# A nanobody against a four helix bundle protein

Target, a four helix bundle protein: MGSASKWSHGGLERKSVNILRLLSELEGCYQLTKYMAFDEDNAILDEMKQKYYKLYFKLSKEEKLNGS

Starting nanobody (both chains numbered sequentially): QVQLQESGGGLVQPGGSLTLSCAASGYTNYIFAMGWFRQAPGKENEGVAAILIPIGRITYADSVKGRFTISRDNAKDTVYLRMNSLKPEDTAIYYCASFLYRFRTGDLPEYWGQGTQVTVSS

This is the structural model for those sequences.
Amino acid sequence: MGSASKWSHGGLERKSVNILRLLSELEGCYQLTKYMAFDEDNAILDEMKQKYYKLYFKLSKEEKLNGS
Amino acid sequence: QVQLQESGGGLVQPGGSLTLSCAASGYTNYIFAMGWFRQAPGKENEGVAAILIPIGRITYADSVKGRFTISRDNAKDTVYLRMNSLKPEDTAIYYCASFLYRFRTGDLPEYWGQGTQVTVSS
């Protein structure tokens, strides 16, 4: 068990956790574009959020099944 | 924390140009967006332009599209606003802002510069 791999970013993380981080940043962008009244970008961000929420749900479910 | 320093404001005639810069320093790794906002006398703060880092998009207020360009120098953590074809209506204090996401806490902190005055007068 190599101690250096415990401090490596991203390589040991579940895919669902990496998607959750992206979703959090997309939510921030969505709130910002809503505040700025930039409707076109706000709509694009909403679509991307929905796409990645579906991916997050799928991966999270698969990771639970594989952990059993 | 993030510190922001704006520069480049001044007095310019209508039709003129200015370039504003905003240097970010400190803990910049979690910035997901940077942008420019402005506040004219007696008016509310309004968004001018922003860079949405996770998706690589640049967005502008309709009032400045085609006249203003936002850009970013990744090596220096610096954002620029090139303003062309300036109008008296562009007169305002311009503020740079950075928007962060802190994954461990879920916080969305905002950091703002002190502002730089742009005056467009005939």

All structures and binding outcomes here came from computation, and none was measured.

## 1. Binder positions 32 and 52

The changes p.Phe32Leu in CDR1 and p.Leu52Ser in CDR2 were predicted to be very harmful. Phe32 had rested against target Glu25, Gly28 and Cys29, and Leu52 against target Cys29 and Thr33. The variant could not be placed reliably. Shrinking both side chains probably removed nonpolar cover from this helix, and the starting design was kept.

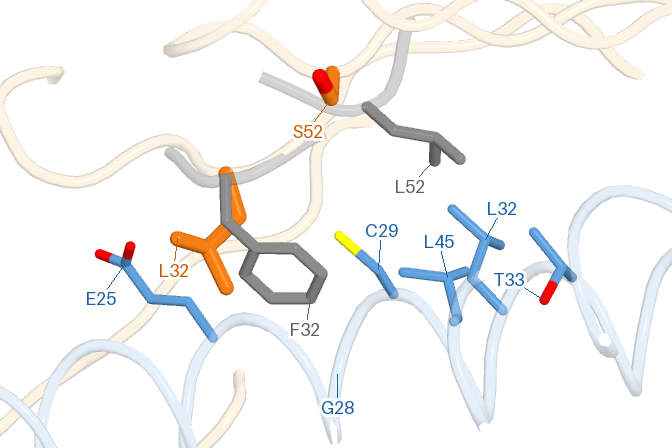
The changes p.Phe32Leu and p.Leu52Ser are overlaid on the earlier pose near target Gly28, Cys29 and Thr33, with old side chains gray, new ones orange and target residues blue. Each close-up shows one of several predicted models, with close polar atoms joined by dashes; the discussion ignores those that don't recur across predictions.

## 2. Binder positions 29 and 30

With p.Asn29Asp and p.Tyr30Gly in CDR1, the variant outperformed the starting design in silico. Neither position touched the target consistently before or after, so contacts did not explain the gain. Added charge or greater loop freedom may have acted indirectly. Both changes were carried forward.

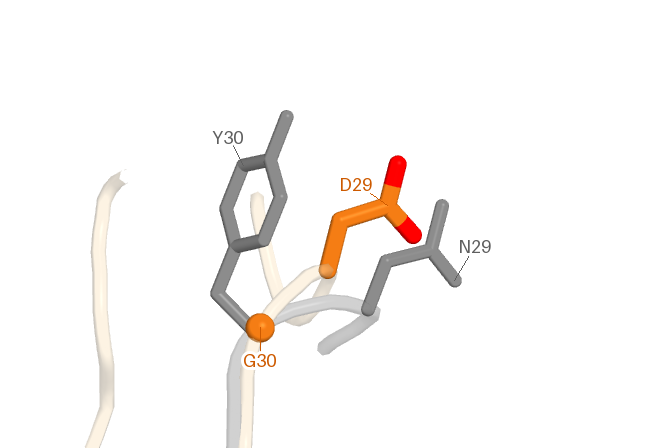
The changes p.Asn29Asp and p.Tyr30Gly appear with no target residue near enough to draw.

## 3. Binder positions 32 and 55

Combining p.Phe32Asp with p.Ile55Tyr was predicted to diminish binding sharply. No dependable pose emerged, and both were dropped. Aspartate would have put a negative charge beside target Glu25 in place of a nonpolar ring. In CDR2, tyrosine may have been too bulky for the spot Ile55 filled against target Leu45 and Met48.

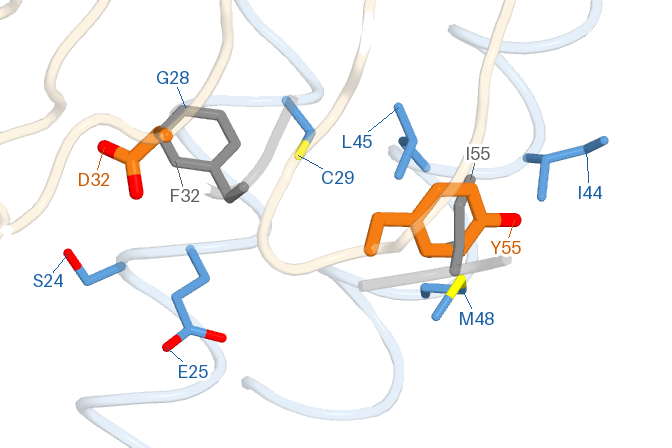
The changes p.Phe32Asp and p.Ile55Tyr are shown near target Glu25, Cys29, Leu45 and Met48.

## 4. Binder positions 33 and 99

The predicted effect of p.Ala33Leu in CDR1 and p.Phe99Tyr in CDR3 was strongly negative. Ala33 had only grazed target Leu32, while Phe99 had leaned on it. Enlarging both may have crowded that residue, although the variant's placement was too uncertain to tell. Neither change was kept.

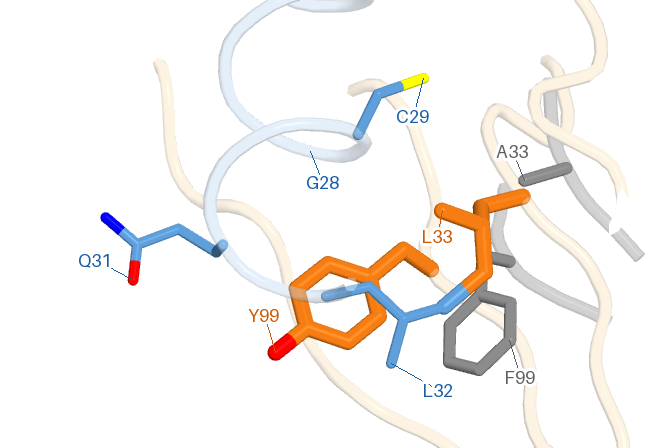
The changes p.Ala33Leu and p.Phe99Tyr are drawn with target Gly28, Cys29, Gln31 and Leu32.

## 5. Binder positions 52 and 99

A variant carrying p.Leu52Tyr and p.Phe99Leu underperformed the best design so far by a wide margin in silico. It found no convincing position on the target and was set aside. Tyrosine may have overfilled the space by target Cys29 and Thr33, while leucine offered target Leu32 less surface than phenylalanine had. Their effects could not be separated.

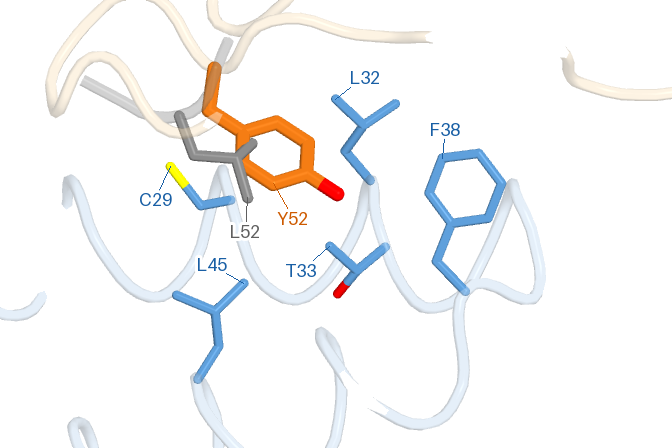
The change p.Leu52Tyr is shown among target Cys29, Leu32, Thr33, Phe38 and Leu45.

## 6. Binder positions 59 and 109

Together, p.Thr59Ser in CDR2 and p.Pro109Phe in CDR3 were predicted to boost binding, and both were adopted. Ser59 kept threonine's hydrogen bond to target Asp41 and its contact with target Phe38, but no longer packed against Asp41. Binder Ala61 lost touch with Phe38, and position 109 made no lasting contact in either form. The contacts gave no clear reason for the gain.

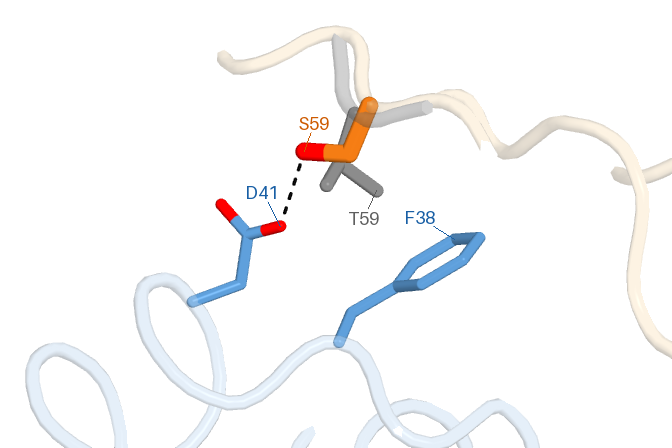
The change p.Thr59Ser appears beside target Phe38 and Asp41.

## 7. Binder positions 52 and 101

After p.Leu52Asp and p.Tyr101Phe, the modelled interface deteriorated severely. Leu52 had touched target Cys29, Thr33 and Asp41, whereas Asp52 reached only Cys29. In CDR3, Tyr101 had lain along target Arg21, Ser24 and Glu25, but Phe101 met Glu27 instead.

The pose shifted, and binder Phe32 and Pro54 lost Cys29, although Ala33 gained it and Ser59 and Ala61 gained packing elsewhere. A carboxylate near target Asp41 was a plausible cause, but the missing tyrosine hydroxyl could also have mattered. Both changes were discarded.

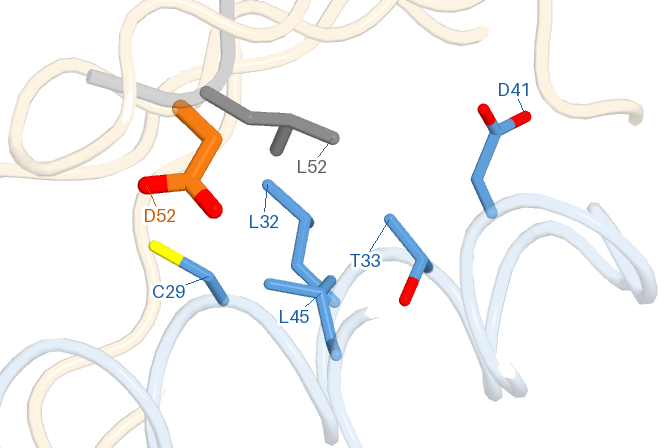
The change p.Leu52Asp is drawn with target Cys29, Thr33 and Asp41 among its neighbors.

## 8. Binder positions 57 and 59

The CDR2 pair p.Arg57Asn and p.Ser59Leu was predicted to be highly harmful and was not retained. Arg57 had formed a salt bridge with target Asp41 and lain against Ile44, while the shorter, neutral Asn57 only brushed Asp41. Leu59 touched target Phe38 and Asp41 but could not supply serine's hydrogen bond. Binder Leu52 also lost Asp41. Depriving that carboxylate of both polar partners probably explained much of the loss.

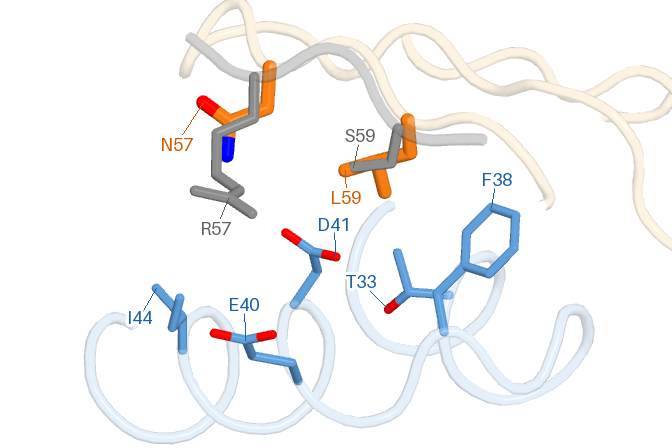
The changes p.Arg57Asn and p.Ser59Leu are shown near target Phe38, Asp41 and Ile44.

## 9. Binder positions 29 and 32

Introducing p.Asp29Trp and p.Phe32Ile had a large negative predicted effect. Trp29, like aspartate, made no stable contact, and Ile32 still reached target Glu25, Gly28 and Cys29. Binder Phe37 lost target Leu32 and binder Leu52 lost target Asp41, while binder Phe103 gained target Ser24. Branched isoleucine may have fitted the helix less well than a flat ring, or losing Asp29 may have undone an earlier benefit. The best design so far stood.

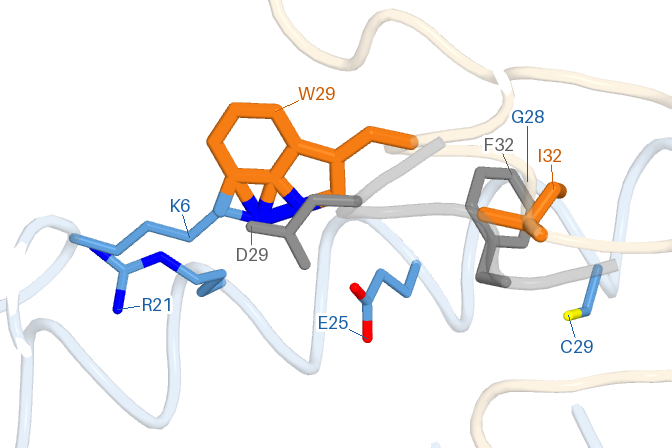
The changes p.Asp29Trp and p.Phe32Ile appear with target Lys6, Arg21, Glu25, Gly28 and Cys29.

## 10. Binder positions 59 and 99

The reversion p.Ser59Thr, paired with p.Phe99Tyr, was predicted to diminish binding. Thr59 preserved the Phe38 contact and the Asp41 hydrogen bond on the target, and packed against Asp41 again. Tyr99 reached beyond target Leu32 to Gly28 and Gln31. Broader contact therefore did not mean a better prediction, perhaps because the added bulk fitted poorly. Ser59 and Phe99 stayed.

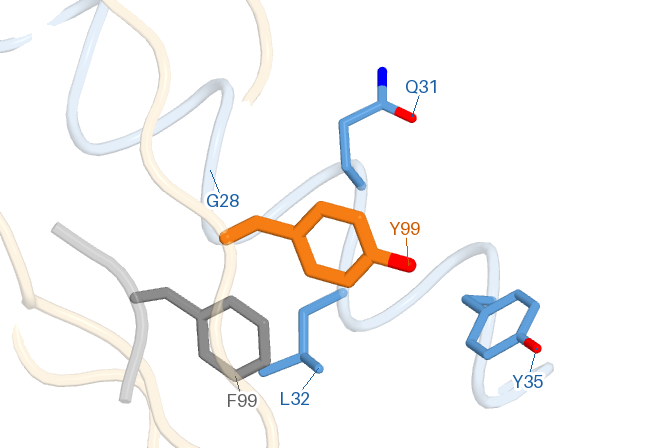
The change p.Phe99Tyr is shown beside target Gly28, Gln31, Leu32 and Tyr35.

## 11. Binder positions 54 and 59

With p.Pro54Arg and p.Ser59Met in CDR2, the variant underperformed heavily in silico and was dropped. Its binding geometry remained unresolved. Pro54 had sat against target Glu25 and Cys29, where a long, charged arginine may have been hard to accommodate despite the nearby acid. Methionine, like leucine earlier, lacked the hydroxyl that had bonded to target Asp41.

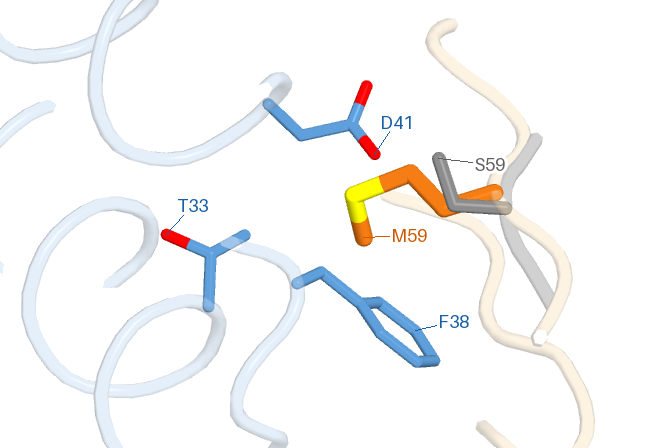
The change p.Ser59Met is drawn with target Thr33, Phe38 and Asp41.

## 12. Binder positions 54 and 101

The changes p.Pro54Trp and p.Tyr101Leu were predicted to weaken binding greatly, and neither was kept. The variant had no trustworthy pose. Tryptophan may have been too large for proline's place by target Glu25 and Cys29. Leucine also removed a polar ring from the polar surface formed by target Arg21, Ser24 and Glu25.

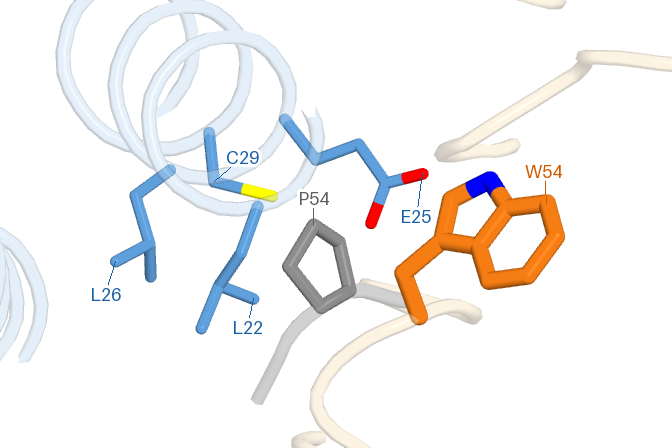
The change p.Pro54Trp appears near target Leu22, Glu25, Leu26 and Cys29.

## 13. Binder positions 54 and 99

The modelled interface improved with p.Pro54Val and p.Phe99Pro, and this variant became the best design so far. Val54 kept the contact with target Glu25 but gave up Cys29. Pro99 touched target Gly28, whereas phenylalanine had touched Leu32.

The pose shifted, and binder Phe109, present since trial 6, now lay against target Leu32 and Tyr35. Removing the ring at position 99 may have let Phe109 take over this hydrophobic patch, though neither change was tested alone.

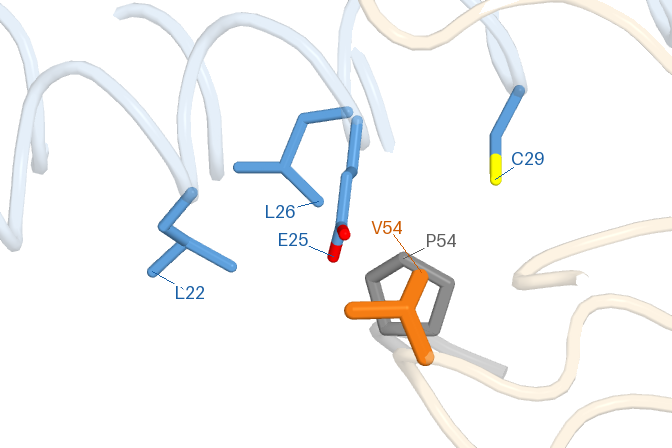
The change p.Pro54Val is shown with target Leu22, Glu25, Leu26 and Cys29.

## 14. Binder positions 32 and 54

Pairing p.Phe32Lys with p.Val54Tyr was predicted to be harmful. Lys32 retained target Glu25 but lost Gly28 and Cys29, and formed no salt bridge. Tyr54 extended past Glu25 to target Leu22 and Leu26, and binder Tyr101 gained target Glu27, but binder Phe109 came away from target Leu32 and Tyr35. The new contacts apparently did not repay the lost nonpolar packing, and both changes were rejected.

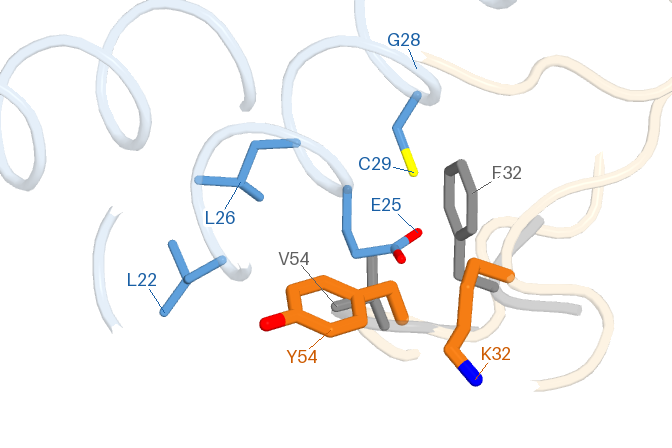
The changes p.Phe32Lys and p.Val54Tyr are drawn with target Leu22, Glu25, Leu26, Gly28 and Cys29.

## 15. Binder positions 101 and 103

In CDR3, p.Tyr101His and p.Phe103Leu were predicted to be harmless but brought no clear gain. His101 kept the backbone hydrogen bond to target Ser24, and added a hydrogen bond and packing with Glu25. Leu103 met target Glu27 instead of Ser24. A polar ring seemed adequate at position 101, but the best design so far was retained.

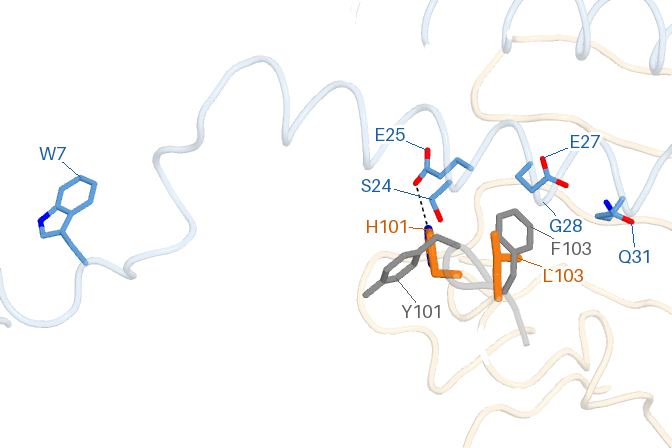
The changes p.Tyr101His and p.Phe103Leu appear near target Ser24, Glu25, Glu27 and Gly28.

## 16. Binder positions 103 and 110

The predicted effect of p.Phe103Leu with p.Glu110Ser, both in CDR3, was roughly neutral. Leu103 rested against target Ser24 as phenylalanine had, position 110 still had no persistent contact, and binder Tyr101 gained target Glu25. This second tie suggested that position 103 did not need an aromatic ring. Neither change was carried forward.

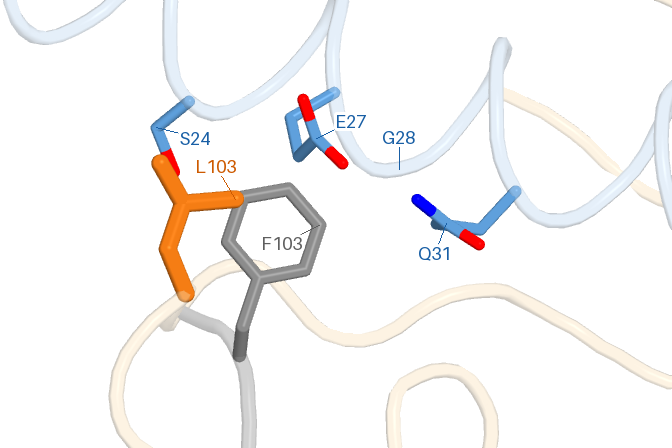
The change p.Phe103Leu is shown with target Ser24, Glu27, Gly28 and Gln31.

## The best design and what the target favors

The best design overall came from trial 13 and carried p.Asn29Asp, p.Tyr30Gly, p.Pro54Val, p.Thr59Ser, p.Phe99Pro and p.Pro109Phe. It far outperformed the starting nanobody in silico, with moderate confidence in its modelled interface.

Final sequence: QVQLQESGGGLVQPGGSLTLSCAASGYTDGIFAMGWFRQAPGKENEGVAAILIVIGRISYADSVKGRFTISRDNAKDTVYLRMNSLKPEDTAIYYCASPLYRFRTGDLFEYWGQGTQVTVSS

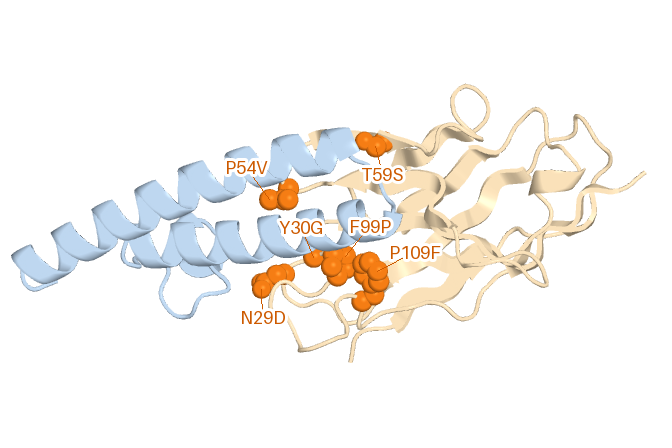
The final complex shows the target in pale blue, the binder in pale orange and side chains that differ from the start as orange spheres.

The predictions favored nonpolar cover along the target helix from Glu25 to Met36. Binder Phe32 lay over Glu25, Gly28 and Cys29, and Leu52 over Cys29 and Thr33. Binder Phe37 and Phe109 covered Leu32 and Tyr35, with Phe37 and Ala50 meeting Met36. Binder Ile55 supplied an aliphatic partner for target Leu45 and Met48.

Target Asp41 was best served by a long positive side chain at binder position 57 and a small hydroxyl at 59. Compact residues were favored at binder positions 54 and 99, with valine and proline together doing best. A polar ring suited position 101, while 103 accepted phenylalanine or leucine. Asp29 and Gly30 were favored as a pair despite lacking steady contacts.

Because changes came in pairs, individual preferences remained inferences. The predictions argued against replacing binder Phe32 or Leu52, especially with an acid, against bulky residues at position 54, and against hydrophobic substitutions at 59 that removed the hydrogen bond to target Asp41.